Trial-by-trial mutations in a minibinder against an Hsp90 ATPase activator-like domain

The target is an Activator of Hsp90 ATPase homologue 1/2-like C-terminal domain-containing protein from the Bacteroidota/Chlorobiota group, and the chain used here may be one domain of it.

Target sequence: MIQVIFYKPIDKTMQTVTHTLHVKASSATVFTKFVNELNEWWPKAYTWSQDTLAEIRIDAQKDGLCTEIGPYGFRCDWGRVTEITPYESLGLKWQISPKREPIPDPTKASDIRMSFEQEGEVTKISLEHYNFELHGEEGDNYCQMMASEYGWPYIFNCFKTYCES

The site on the target combines several surfaces. A strand supplies Pro71, Phe74, Arg75 and Cys76, with Tyr72 and Gly73 in a loop beside them. A second loop, from Ala45 to Thr52, carries Trp48 at its center and Asp51 near its end. Another loop brings Pro98, Lys99, Arg100, Glu101 and Pro102, and a helix adds Glu138, Asn141, Tyr142, Gln144 and Met145, with Ser148 and Tyr150 just beyond. The site is therefore greasy and aromatic in the middle, with charged and polar groups around it.

The binder is an 82-residue helical minibinder.

Starting binder sequence: SLEEEEKELFEVIEELKKYPSMAKMMYDLYVDVMEDPKFPTDKAKEKAVKVLVKLAKGVLKSLQPFDEIMAEFDPDYLERNQ

The two are predicted to dock like this:
């Protein structure tokens, strides 16, 4: 209800989700924790398998699959690495539909680009999530949902808390 | 009992049929458990099917509206967003 008070009709400005955060650690540490330690920080509410989650991972190489593993061989691929430069950048296909079903064809999925820039003892993380039109008619609403306080901002707050705990 | 767990699983699979790939995946996992020599007794199968019930319920929950998911993880969520 409160969100309705601040919500105006869309005038076509929401086409890309951008999010920036600062983490008190080196880019090598931040990048490594982001890519290799998803099991420790990714919120379970944002998984198919929920409390039965066995593993969530990124295969950290170009064309590597991003995968969720549950009990007894349950497996959903949620993305694909399109670019990776250790400690500096990561590109992914985001292969989760607006209805939160896996998208087998990466050409029908949106894109994520992340950069990790060390500024002294702090790392600046920048995220862009774009090409939501590839998700179809629901793409604009999906973009708005991912930009909301319960989308990427929530997910990255979990990550920041993990890195600084 | 195994029969009780099977009934519960198939009730959730029925709800998942509006997401056919997920429903098929859950059914295939059930068949794999029932045919796997690691689960030779009804008691072993019952334990495995209980895990499948939890998984299937999790999958169904993951597909509900975002606000409902957040309310379960953050007990103050609805108060902050009212």
């Amino acid at each position: 209800m409160i969100q309705v008070i601040f919500y105006k009709p869309i005038d076509k400005t929401m086409q890309t989700v951008t999010h920036t955060l600062h983490v008190k650690a080196s880019s090598a540490t931040v990048f490594t924790k982001f890519v290799n330690e998803l099991n420790e920080w990714w919120p379970k509410a944002y998984t198919w398998s929920q409390d039965t989650l066995a593993e969530i991972r990124i295969d950290a190489q170009k064309d590597g699959l991003c995968t969720e593993i549950g009990p007894y061989g349950f497996r959903c691929d949620w993305g694909r690495v399109t670019e990776i430069t250790p400690y500096e950048s990561l590109g992914l296909k985001w292969q989760i539909s607006p209805k939160r079903e896996p998208i087998p064809d990466p050409t029908k999925a949106s894109d994520i680009r992340m950069s990790f820039e060390q500024e002294g003892e702090v790392t600046k993380i920048s995220l862009e999530h774009y090409n939501f039109e590839l998700h179809g008619e629901e793409g604009d609403n999906y973009c708005q949902m991912m930009a909301s306080e319960y989308g990427w901002p929530y997910i990255f707050n979990c990550f920041k808390t993990y890195c600084e705990s | 009992s195994l029969e009780e767990e099977e009934k519960e699983l198939f009730e959730v699979i029925e709800e998942l049929k509006k997401y056919p790939s997920m429903a098929k995946m859950m059914y295939d996992l059930y068949v794999d458990v029932m045919e796997d020599p690691k689960f030779p007794t009804d008691k072993a199968k019952e334990k495995a099917v209980k895990v499948l019930v939890k998984l299937a319920k999790g999958v169904l929950k993951s597909l509900q509206p975002f606000d409902e998911i957040m309310a379960e993880f953050d007990p103050d969520y609805l108060e902050r967003n009212q």

In the starting design, helix 2 of the binder places Met22, Met25, Leu29 and Val33 along the target's Trp48, Phe74 and Tyr72. Helix 3 runs alongside with Val51, Leu55, Val59, Ser62 and Phe66. Both the structures and the outcomes below are computed: each label of better or worse rests on how an interface scores in a predicted structure, not on a measurement. Each trial is compared with the baseline, the best design so far, and only a trial that ranks higher replaces it.

Trial 1 makes three mutations in binder helix 3: Ser62 to Lys, Ala71 to Glu and Phe73 to Asn. The variant ranks lower than the baseline, which stays in place. Ser62 touches the target's Trp48, and its backbone hydrogen-bonds to Arg100. Lys62 keeps both and adds Thr47, Arg100 and a side-chain hydrogen bond to the backbone of Tyr46. Position 71 has no steady contact before or after, while Asn73 gives up the contact Phe73 had with Ala45. Met22 also loses Cys76. One possible reason is that Lys62 brings a positive charge up to the positive Arg100, though the three mutations cannot be separated.

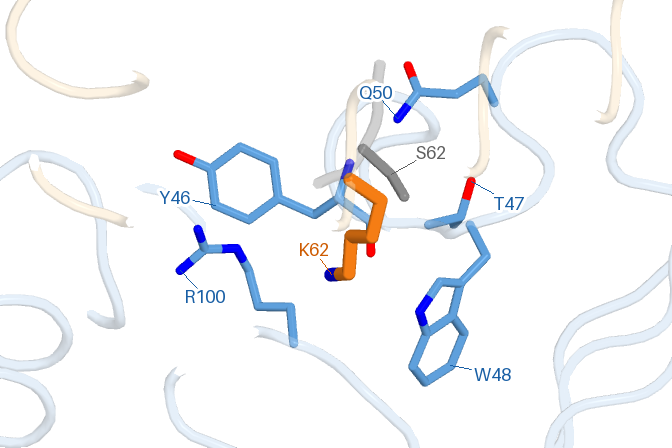
Ser62 to Lys near target residues Tyr46, Thr47, Trp48, Gln50 and Arg100, with the old side chain gray, the new one orange and the target's residues blue. Only one of the repeated predictions is pictured each time, with dashes for its possible hydrogen bonds; the text counts only contacts that most of the models share.

Trial 2 changes Gly58 to Gln, Phe66 to Glu and Met70 to Phe, all in helix 3. Predicted binding is about the same, and the baseline is kept. Gly58 has only slight contact with the target's Trp48 and Gln50. Gln58 touches Gln50 and Asp51, with side-chain hydrogen bonds to the backbones of Asp51 and Thr52 and a backbone hydrogen bond to Gln50. Farther along, Glu66 loses Met145 and Tyr150, and Phe70 loses Tyr150. The polar gains at one end may offset the greasy losses at the other.

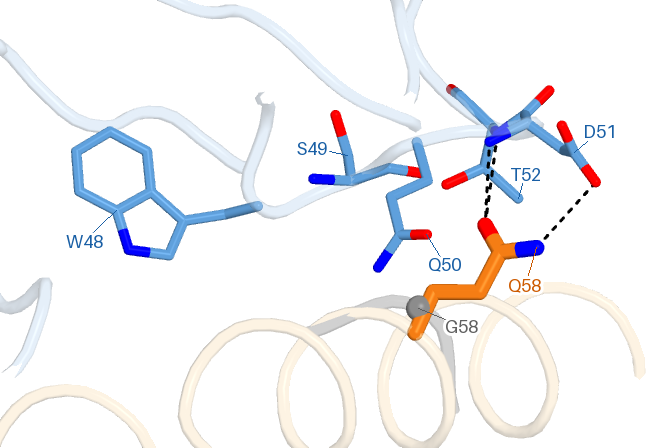
Gly58 to Gln near target residues Trp48, Ser49, Gln50, Asp51 and Thr52.

Trial 3 puts larger or longer side chains into helix 3: Ala48 to Phe, Leu63 to Met and Phe66 to Trp. By the model, this variant is less likely to bind than the baseline, so none of the three is carried forward. Phe48 still meets the target's Tyr72, as Ala48 does. Met63 keeps Arg100 and adds Trp48 and Glu101, while Trp66 keeps Met145 but loses Tyr150. In helix 2, Met26 gains Phe74, Leu29 loses Gly73 and Val33 loses Tyr72. These contacts are a mixture of gains and losses, and they do not clearly explain the lower rank.

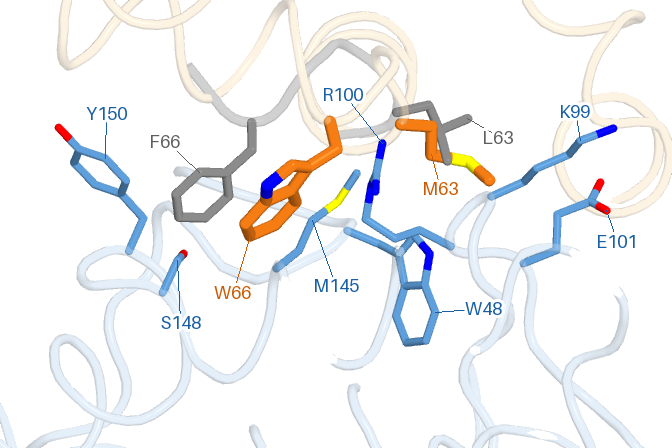
Leu63 to Met and Phe66 to Trp near target residues Trp48, Lys99, Arg100, Glu101, Met145, Ser148 and Tyr150.

Trial 4 is a single mutation, Val59 to Ala, in the middle of helix 3. Predicted binding is weaker, and the baseline keeps its valine. Val59 sits against the target's Trp48 and Phe74, while its backbone pairs with that of Trp48. Ala59 keeps the backbone pairing but loses both side-chain contacts. The binder also shifts: Pro20 and the backbone of Ser21 reach Glu101, and Met22 gains Phe74 but loses Cys76 and Pro102, while Leu29 loses Gly73. Since this mutation stands alone, the likely reason is that alanine is too small to fill the space beside the two aromatic rings.

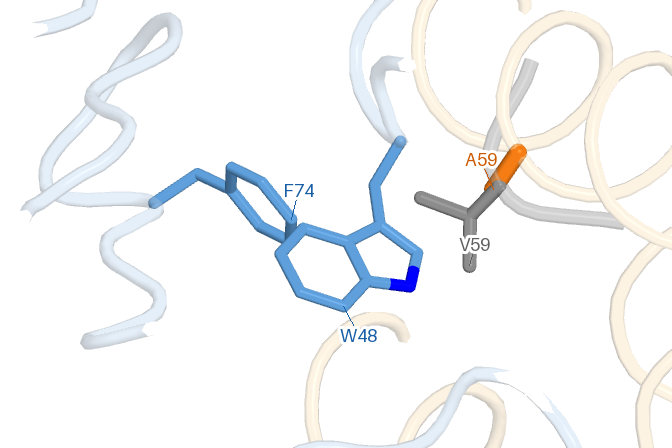
Val59 to Ala near target residues Trp48 and Phe74.

Trial 5 alters three positions along helix 3: Val51 to Leu, Leu55 to Phe and Gln64 to Arg. The variant ranks far lower, and the baseline is unchanged. Leu51 keeps the target's Pro71 and Tyr72 and adds Thr52. Phe55 keeps Ser49, Pro71 and Phe74 and also adds Thr52. Arg64, however, loses the backbone hydrogen bond that Gln64 makes to Arg100. The pose shifts, and contacts disappear from Met22 to Cys76, Leu29 to Gly73 and Val59 to Phe74. Perhaps the bulkier side chains at 51 and 55 push the helices off their best fit, but no single mutation can be blamed.

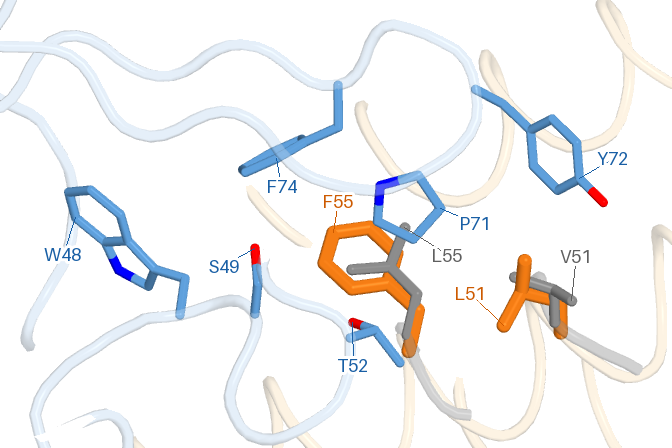
Val51 to Leu and Leu55 to Phe near target residues Trp48, Ser49, Thr52, Pro71, Tyr72 and Phe74.

Trial 6 combines Met25 to Ile and Met34 to Glu in helix 2 with Ser62 to Asn in helix 3. It is less likely to bind, by the model, and the baseline stands. Met25 touches the target's Phe74 and Cys76, whereas Ile25 keeps only Phe74. Position 34 has no steady contact with either residue. Asn62 holds on to Trp48 and the backbone hydrogen bond to Arg100, and it adds Thr47. The clearest loss is at position 25, where isoleucine's shorter side chain may not reach Cys76.

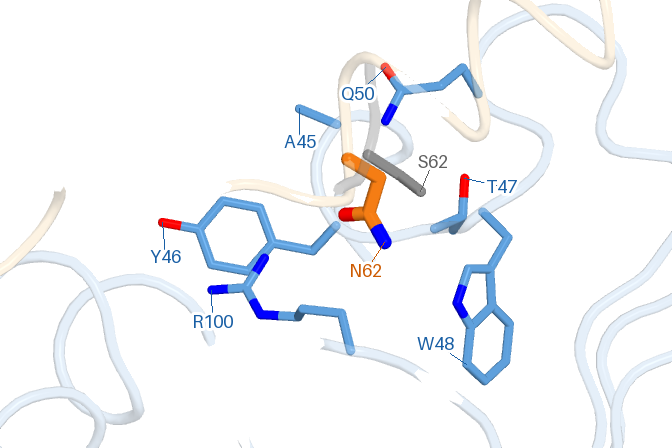
Ser62 to Asn near target residues Ala45, Tyr46, Thr47, Trp48, Gln50 and Arg100.

Trial 7 introduces Leu29 to Arg in helix 2, with Val51 to Tyr and Gly58 to Asp in helix 3. Predicted binding is far weaker than the baseline's, and all three mutations are dropped. Arg29 still touches the target's Gly73 and Phe74, and its side chain hydrogen-bonds to the backbone of Tyr72. Tyr51 keeps Pro71 and Tyr72 and adds Thr52. Asp58 meets Gln50 and hydrogen-bonds to the backbone of Asp51, but it also lies close to that residue's negative charge. Ser62 gains Gln50 and Asp74 gains Tyr150. Repulsion between the two acids may contribute, yet the contact count alone would not predict so large a drop.

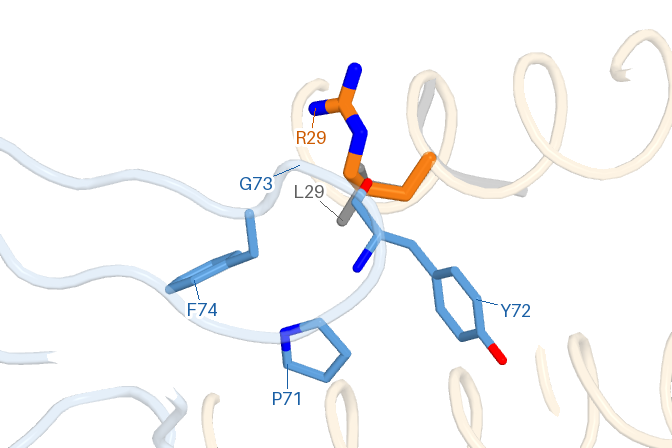
Leu29 to Arg near target residues Pro71, Tyr72, Gly73 and Phe74.

Trial 8 tests Gly58 to Ala, Ser62 to Thr and Phe73 to Gly, all in helix 3. The variant ranks lower, leaving the baseline as it was. Ala58 gains fuller contact with the target's Ser49 and Gln50. Thr62 keeps Trp48, touches Arg100, and hydrogen-bonds through its side chain to Gln50 and the backbone of Thr47, but the backbone hydrogen bond from position 62 to Arg100 is gone. So is the one from Gln64. Gly73 loses Ala45 and only grazes Tyr150, and the pose shifts. Losing the phenylalanine side chain may outweigh the small polar gains.

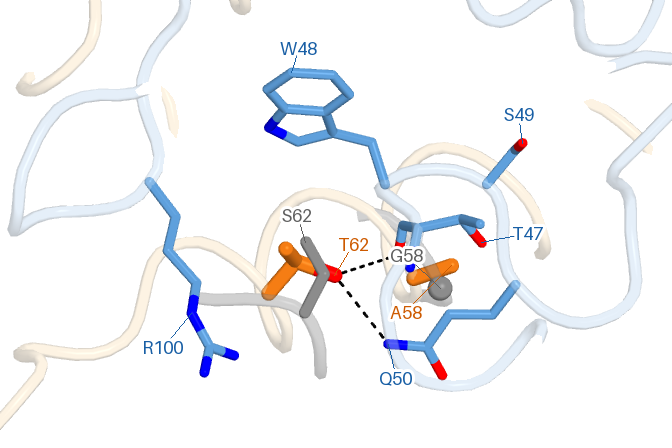
Gly58 to Ala and Ser62 to Thr near target residues Thr47, Trp48, Ser49, Gln50 and Arg100.

Trial 9 makes one mutation, Met22 to Leu, near the start of helix 2. The variant is more likely to bind, by the model, and becomes the new baseline. Met22 touches the target's Trp48, Cys76 and Pro102. Leu22 keeps Trp48 and Pro102, and exchanges Cys76 for Glu101. Its neighbors gain too: the backbones of Lys18 and Ser21 hydrogen-bond to Lys99 and Glu101, and Tyr19 touches Lys99. Both side chains are greasy and similar in size, so the improvement may owe more to this better seating of the neighbors than to the side chain itself.

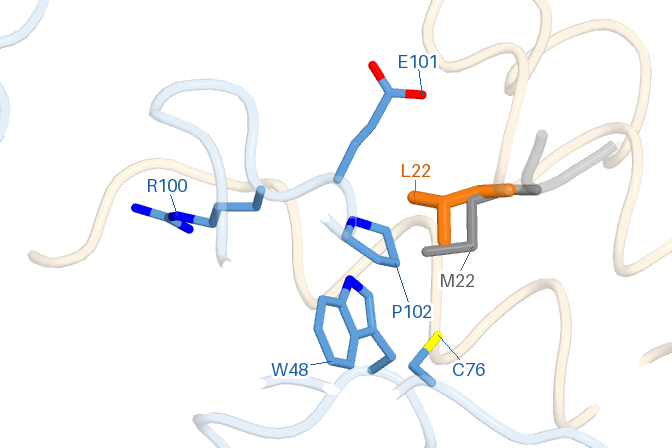
Met22 to Leu near target residues Trp48, Cys76, Arg100, Glu101 and Pro102.

Trial 10 starts from the Leu22 baseline and adds Leu22 to Ile, Leu63 to Arg and Phe73 to Tyr. Predicted binding is weaker, so Leu22 remains. Ile22 keeps the target's Trp48 but loses Glu101 and Pro102, and the contacts that Lys18, Tyr19 and Ser21 make with Lys99 and Glu101 vanish. Arg63 keeps Arg100, adds Trp48 and hydrogen-bonds to the backbones of Lys99 and Arg100. Tyr73 keeps Pro43, Ala45 and Tyr154 and adds a hydrogen bond to the backbone of Lys44. The new polar contacts do not make up for the rest, perhaps because Arg63 places a positive charge beside two others.

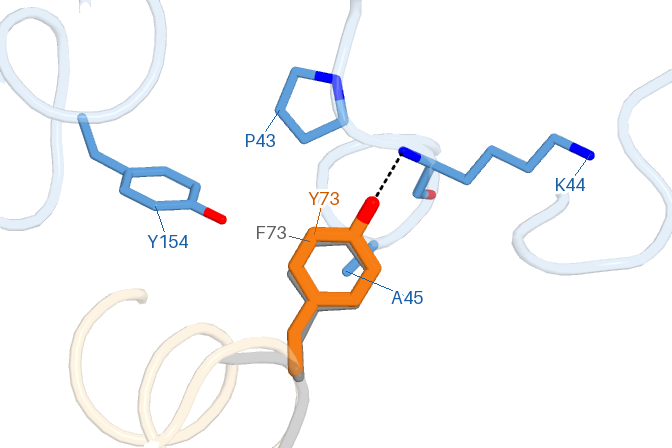
Phe73 to Tyr near target residues Pro43, Lys44, Ala45 and Tyr154.

Trial 11 brings together Met25 to Lys in helix 2 and Leu63 to Asn and Pro65 to Phe in helix 3. This variant ranks higher, and all three mutations enter the baseline. Lys25 keeps the target's Phe74 and Cys76 and adds a side-chain hydrogen bond to the backbone of Arg75. Asn63 keeps Arg100 and hydrogen-bonds to Trp48 and to the backbones of Lys99 and Arg100. Position 65 makes only marginal contact either way. As the pose shifts, Leu29 gains Tyr72, and Ser62 trades Trp48 and its backbone hydrogen bond for side-chain hydrogen bonds to Arg100 and the backbone of Thr47. Tyr19 loses Lys99. Polar side chains that meet polar groups at the rim may help, but the credit belongs to the trio.

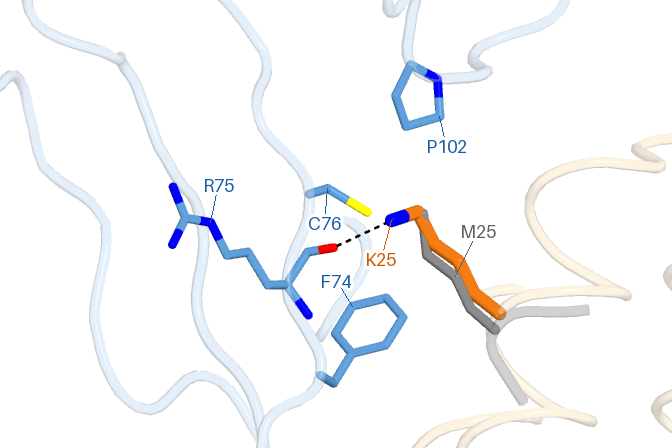
Met25 to Lys near target residues Phe74, Arg75, Cys76 and Pro102.

Trial 12 changes Phe73 to Val at the end of helix 3. Predicted binding is essentially unchanged, and the baseline keeps phenylalanine. In the shifted pose, Phe73 touches the target's Gln144, Met145, Ser148 and Tyr150. Val73 keeps Gln144 and Met145, loses Ser148 and Tyr150, and gains Asn141, while Phe66 picks up Met145. The smaller greasy side chain seems to be enough here, since new contacts replace some of the old.

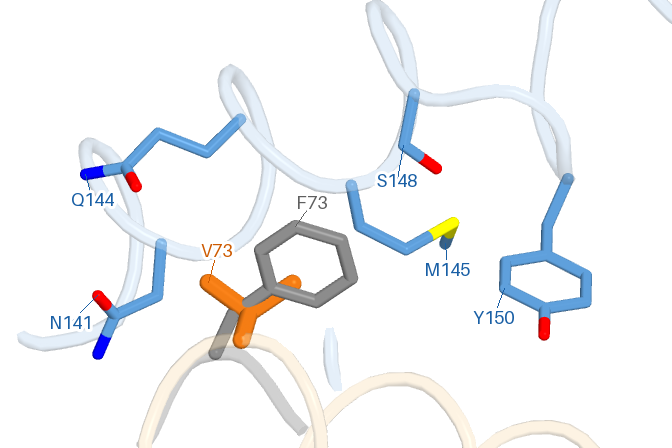
Phe73 to Val near target residues Asn141, Gln144, Met145, Ser148 and Tyr150.

Trial 13 replaces Tyr77 with Leu in helix 4. The rank hardly moves, and the baseline is retained. Tyr77 touches the target's Glu138 and hydrogen-bonds to the backbone of Pro98; Leu77 has no steady contact. Nearby, Arg80 loses its salt bridge with Glu138, and Asn81 loses Lys99 and its hydrogen bond to Glu138, while Phe73 gains Asn141. So many losses with so little effect suggest that this edge adds little to the predicted binding.

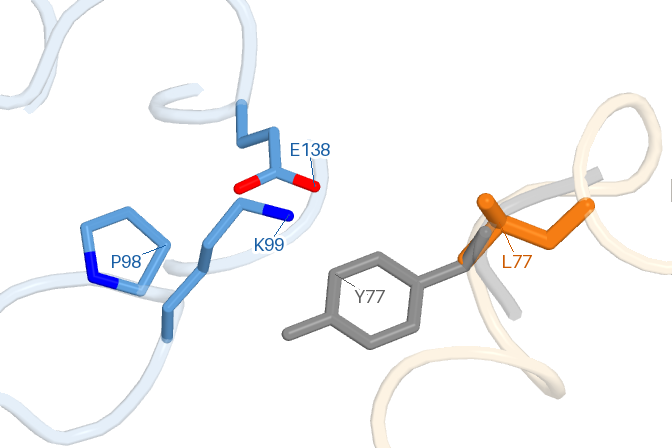
Tyr77 to Leu near target residues Pro98, Lys99 and Glu138.

Trial 14 pairs Phe39 to Trp, in a loop, with Leu52 to Arg and Val59 to Leu in helix 3. The variant is far less likely to bind, by the model, and the baseline holds. Trp39 loses the target's Tyr72, whereas Arg52 keeps it. Leu59 still touches Trp48 and Phe74, but the backbone pairing with Trp48 is lost. Leu22 loses Glu101, Met26 loses Phe74, and Leu29 swaps Tyr72 for Gly73; Ser62 gains a hydrogen bond to Gln50. Leucine's extra bulk at 59 may disturb the close approach of the backbones, although the other two mutations could share the blame.

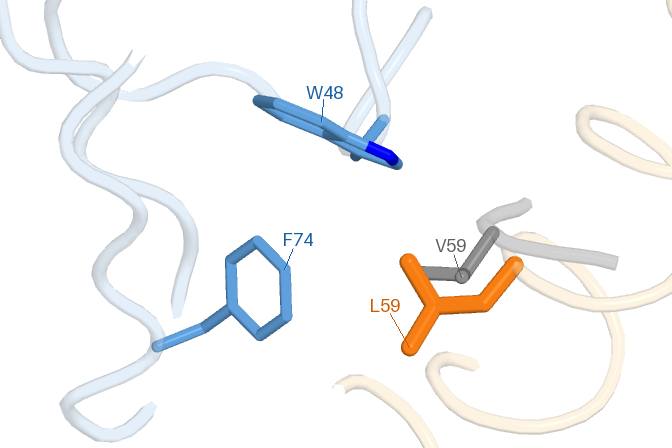
Val59 to Leu near target residues Trp48 and Phe74.

Trial 15 installs acids at three places: Lys25 to Asp in helix 2, Asp74 to Glu in a loop and Tyr77 to Glu in helix 4. It ranks about level with the baseline, which does not change. Asp25 retains only a slight touch on the target's Phe74, losing Cys76 and the hydrogen bond to the backbone of Arg75. Glu74 loses its contact and hydrogen bond with Asn141 and stays near the like charge of Glu138. Glu77 has no steady contact, and the Arg80 and Asn81 contacts vanish as in trial 13, while Phe73 again gains Asn141. The contacts do not explain why these losses cost so little.

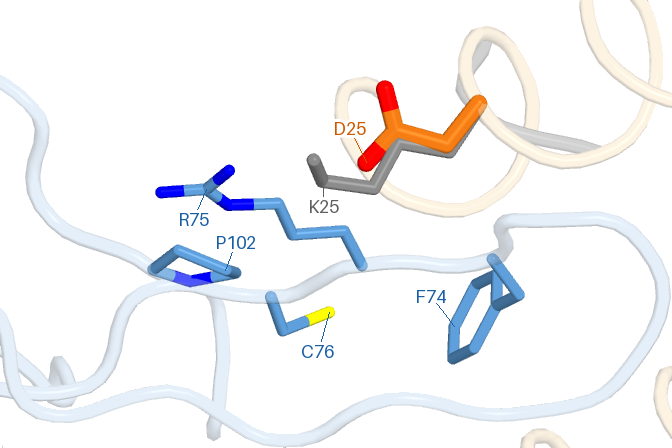
Lys25 to Asp near target residues Phe74, Arg75, Cys76 and Pro102.

Trial 16 substitutes Gly58 to Pro, Ser62 to Gly and Asn63 to Val, all in helix 3. The variant ranks lower, and the baseline keeps its glycine, serine and asparagine. Pro58 touches the target's Gln50 more fully. Gly62 loses the hydrogen bonds to Arg100 and the backbone of Thr47, and Val63 loses those to Trp48 and the backbones of Lys99 and Arg100. Leu29 and Val33 also lose Tyr72, and Lys54 loses Thr52. A plausible reason is that neither glycine nor valine has a polar side chain to replace those hydrogen bonds.

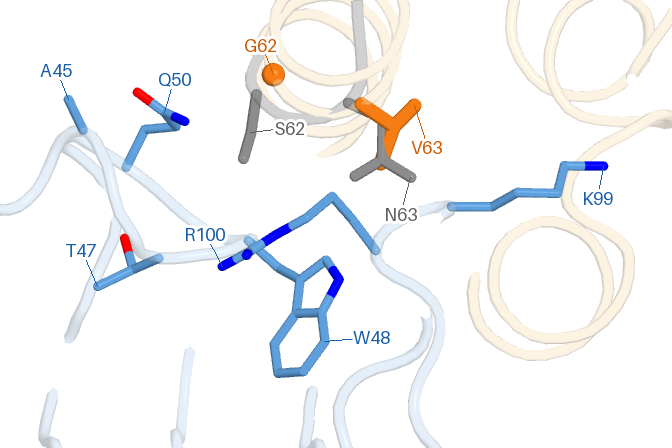
Ser62 to Gly and Asn63 to Val near target residues Ala45, Thr47, Trp48, Gln50, Lys99 and Arg100.

Trial 17 returns to the middle of helix 3 with one mutation, Val59 to Glu. Predicted binding is far weaker, and the baseline stands. Val59 lies against the target's Trp48 and Phe74 and pairs with the backbone of Trp48. With Glu59, the model no longer places the binder reliably, so there are no contacts to compare. The likely reason is that a negative charge is poorly suited to a greasy, aromatic pocket.

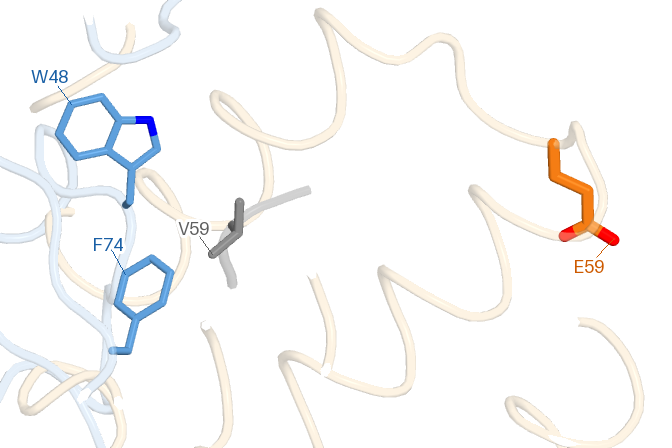
Val59 to Glu, laid onto the earlier design's pose, near target residues Trp48 and Phe74.

The overall best is therefore the design from trial 11, which carries Met22 to Leu, Met25 to Lys, Leu63 to Asn and Pro65 to Phe. It ranks far higher than the starting design.

Final binder sequence: SLEEEEKELFEVIEELKKYPSLAKKMYDLYVDVMEDPKFPTDKAKEKAVKVLVKLAKGVLKSNQFFDEIMAEFDPDYLERNQ

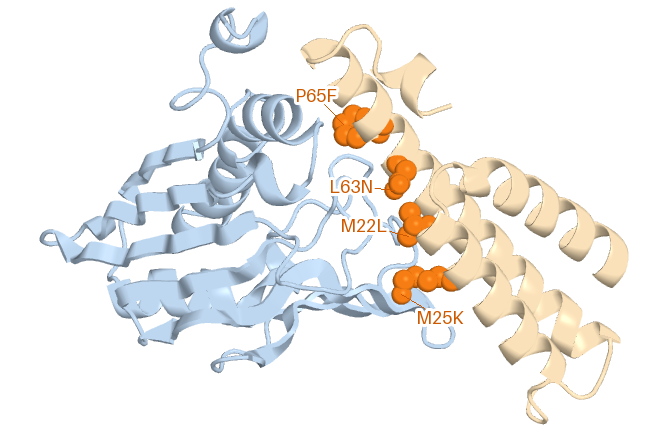
The whole final complex, with the target pale blue, the binder pale orange and the side chains that differ from the start shown as orange spheres.

What the predictions favor is a greasy center with a polar rim. Position 59 carries the clearest lesson: valine suits the target's Trp48 and Phe74, alanine alone is worse, glutamate alone is far worse, and leucine appears only in a trio that falls far behind. Around it, Leu29, Val51 and Leu55 serve Pro71, Tyr72 and Phe74, and the arginine, tyrosine, leucine and phenylalanine tried there all come in groups that rank far lower. At position 22, leucine beats methionine on its own, and isoleucine belongs to a weaker trio.

Near Arg100, the predictions favor small polar side chains: Ser62 and Asn63 hydrogen-bond there, and every replacement tried at 62 sits in a group that ranks lower. Arginine or valine at 63 also comes in weaker groups, so avoiding extra positive charge or lost polarity there is sensible but unproven. Position 25 is more forgiving, since lysine arrives with a better trio and aspartate with one that holds level. At the far edge, Phe73 can become valine and Tyr77 can become leucine with little predicted change. The advice is to protect the center first, above all by keeping charge away from position 59, and to explore more freely at that edge.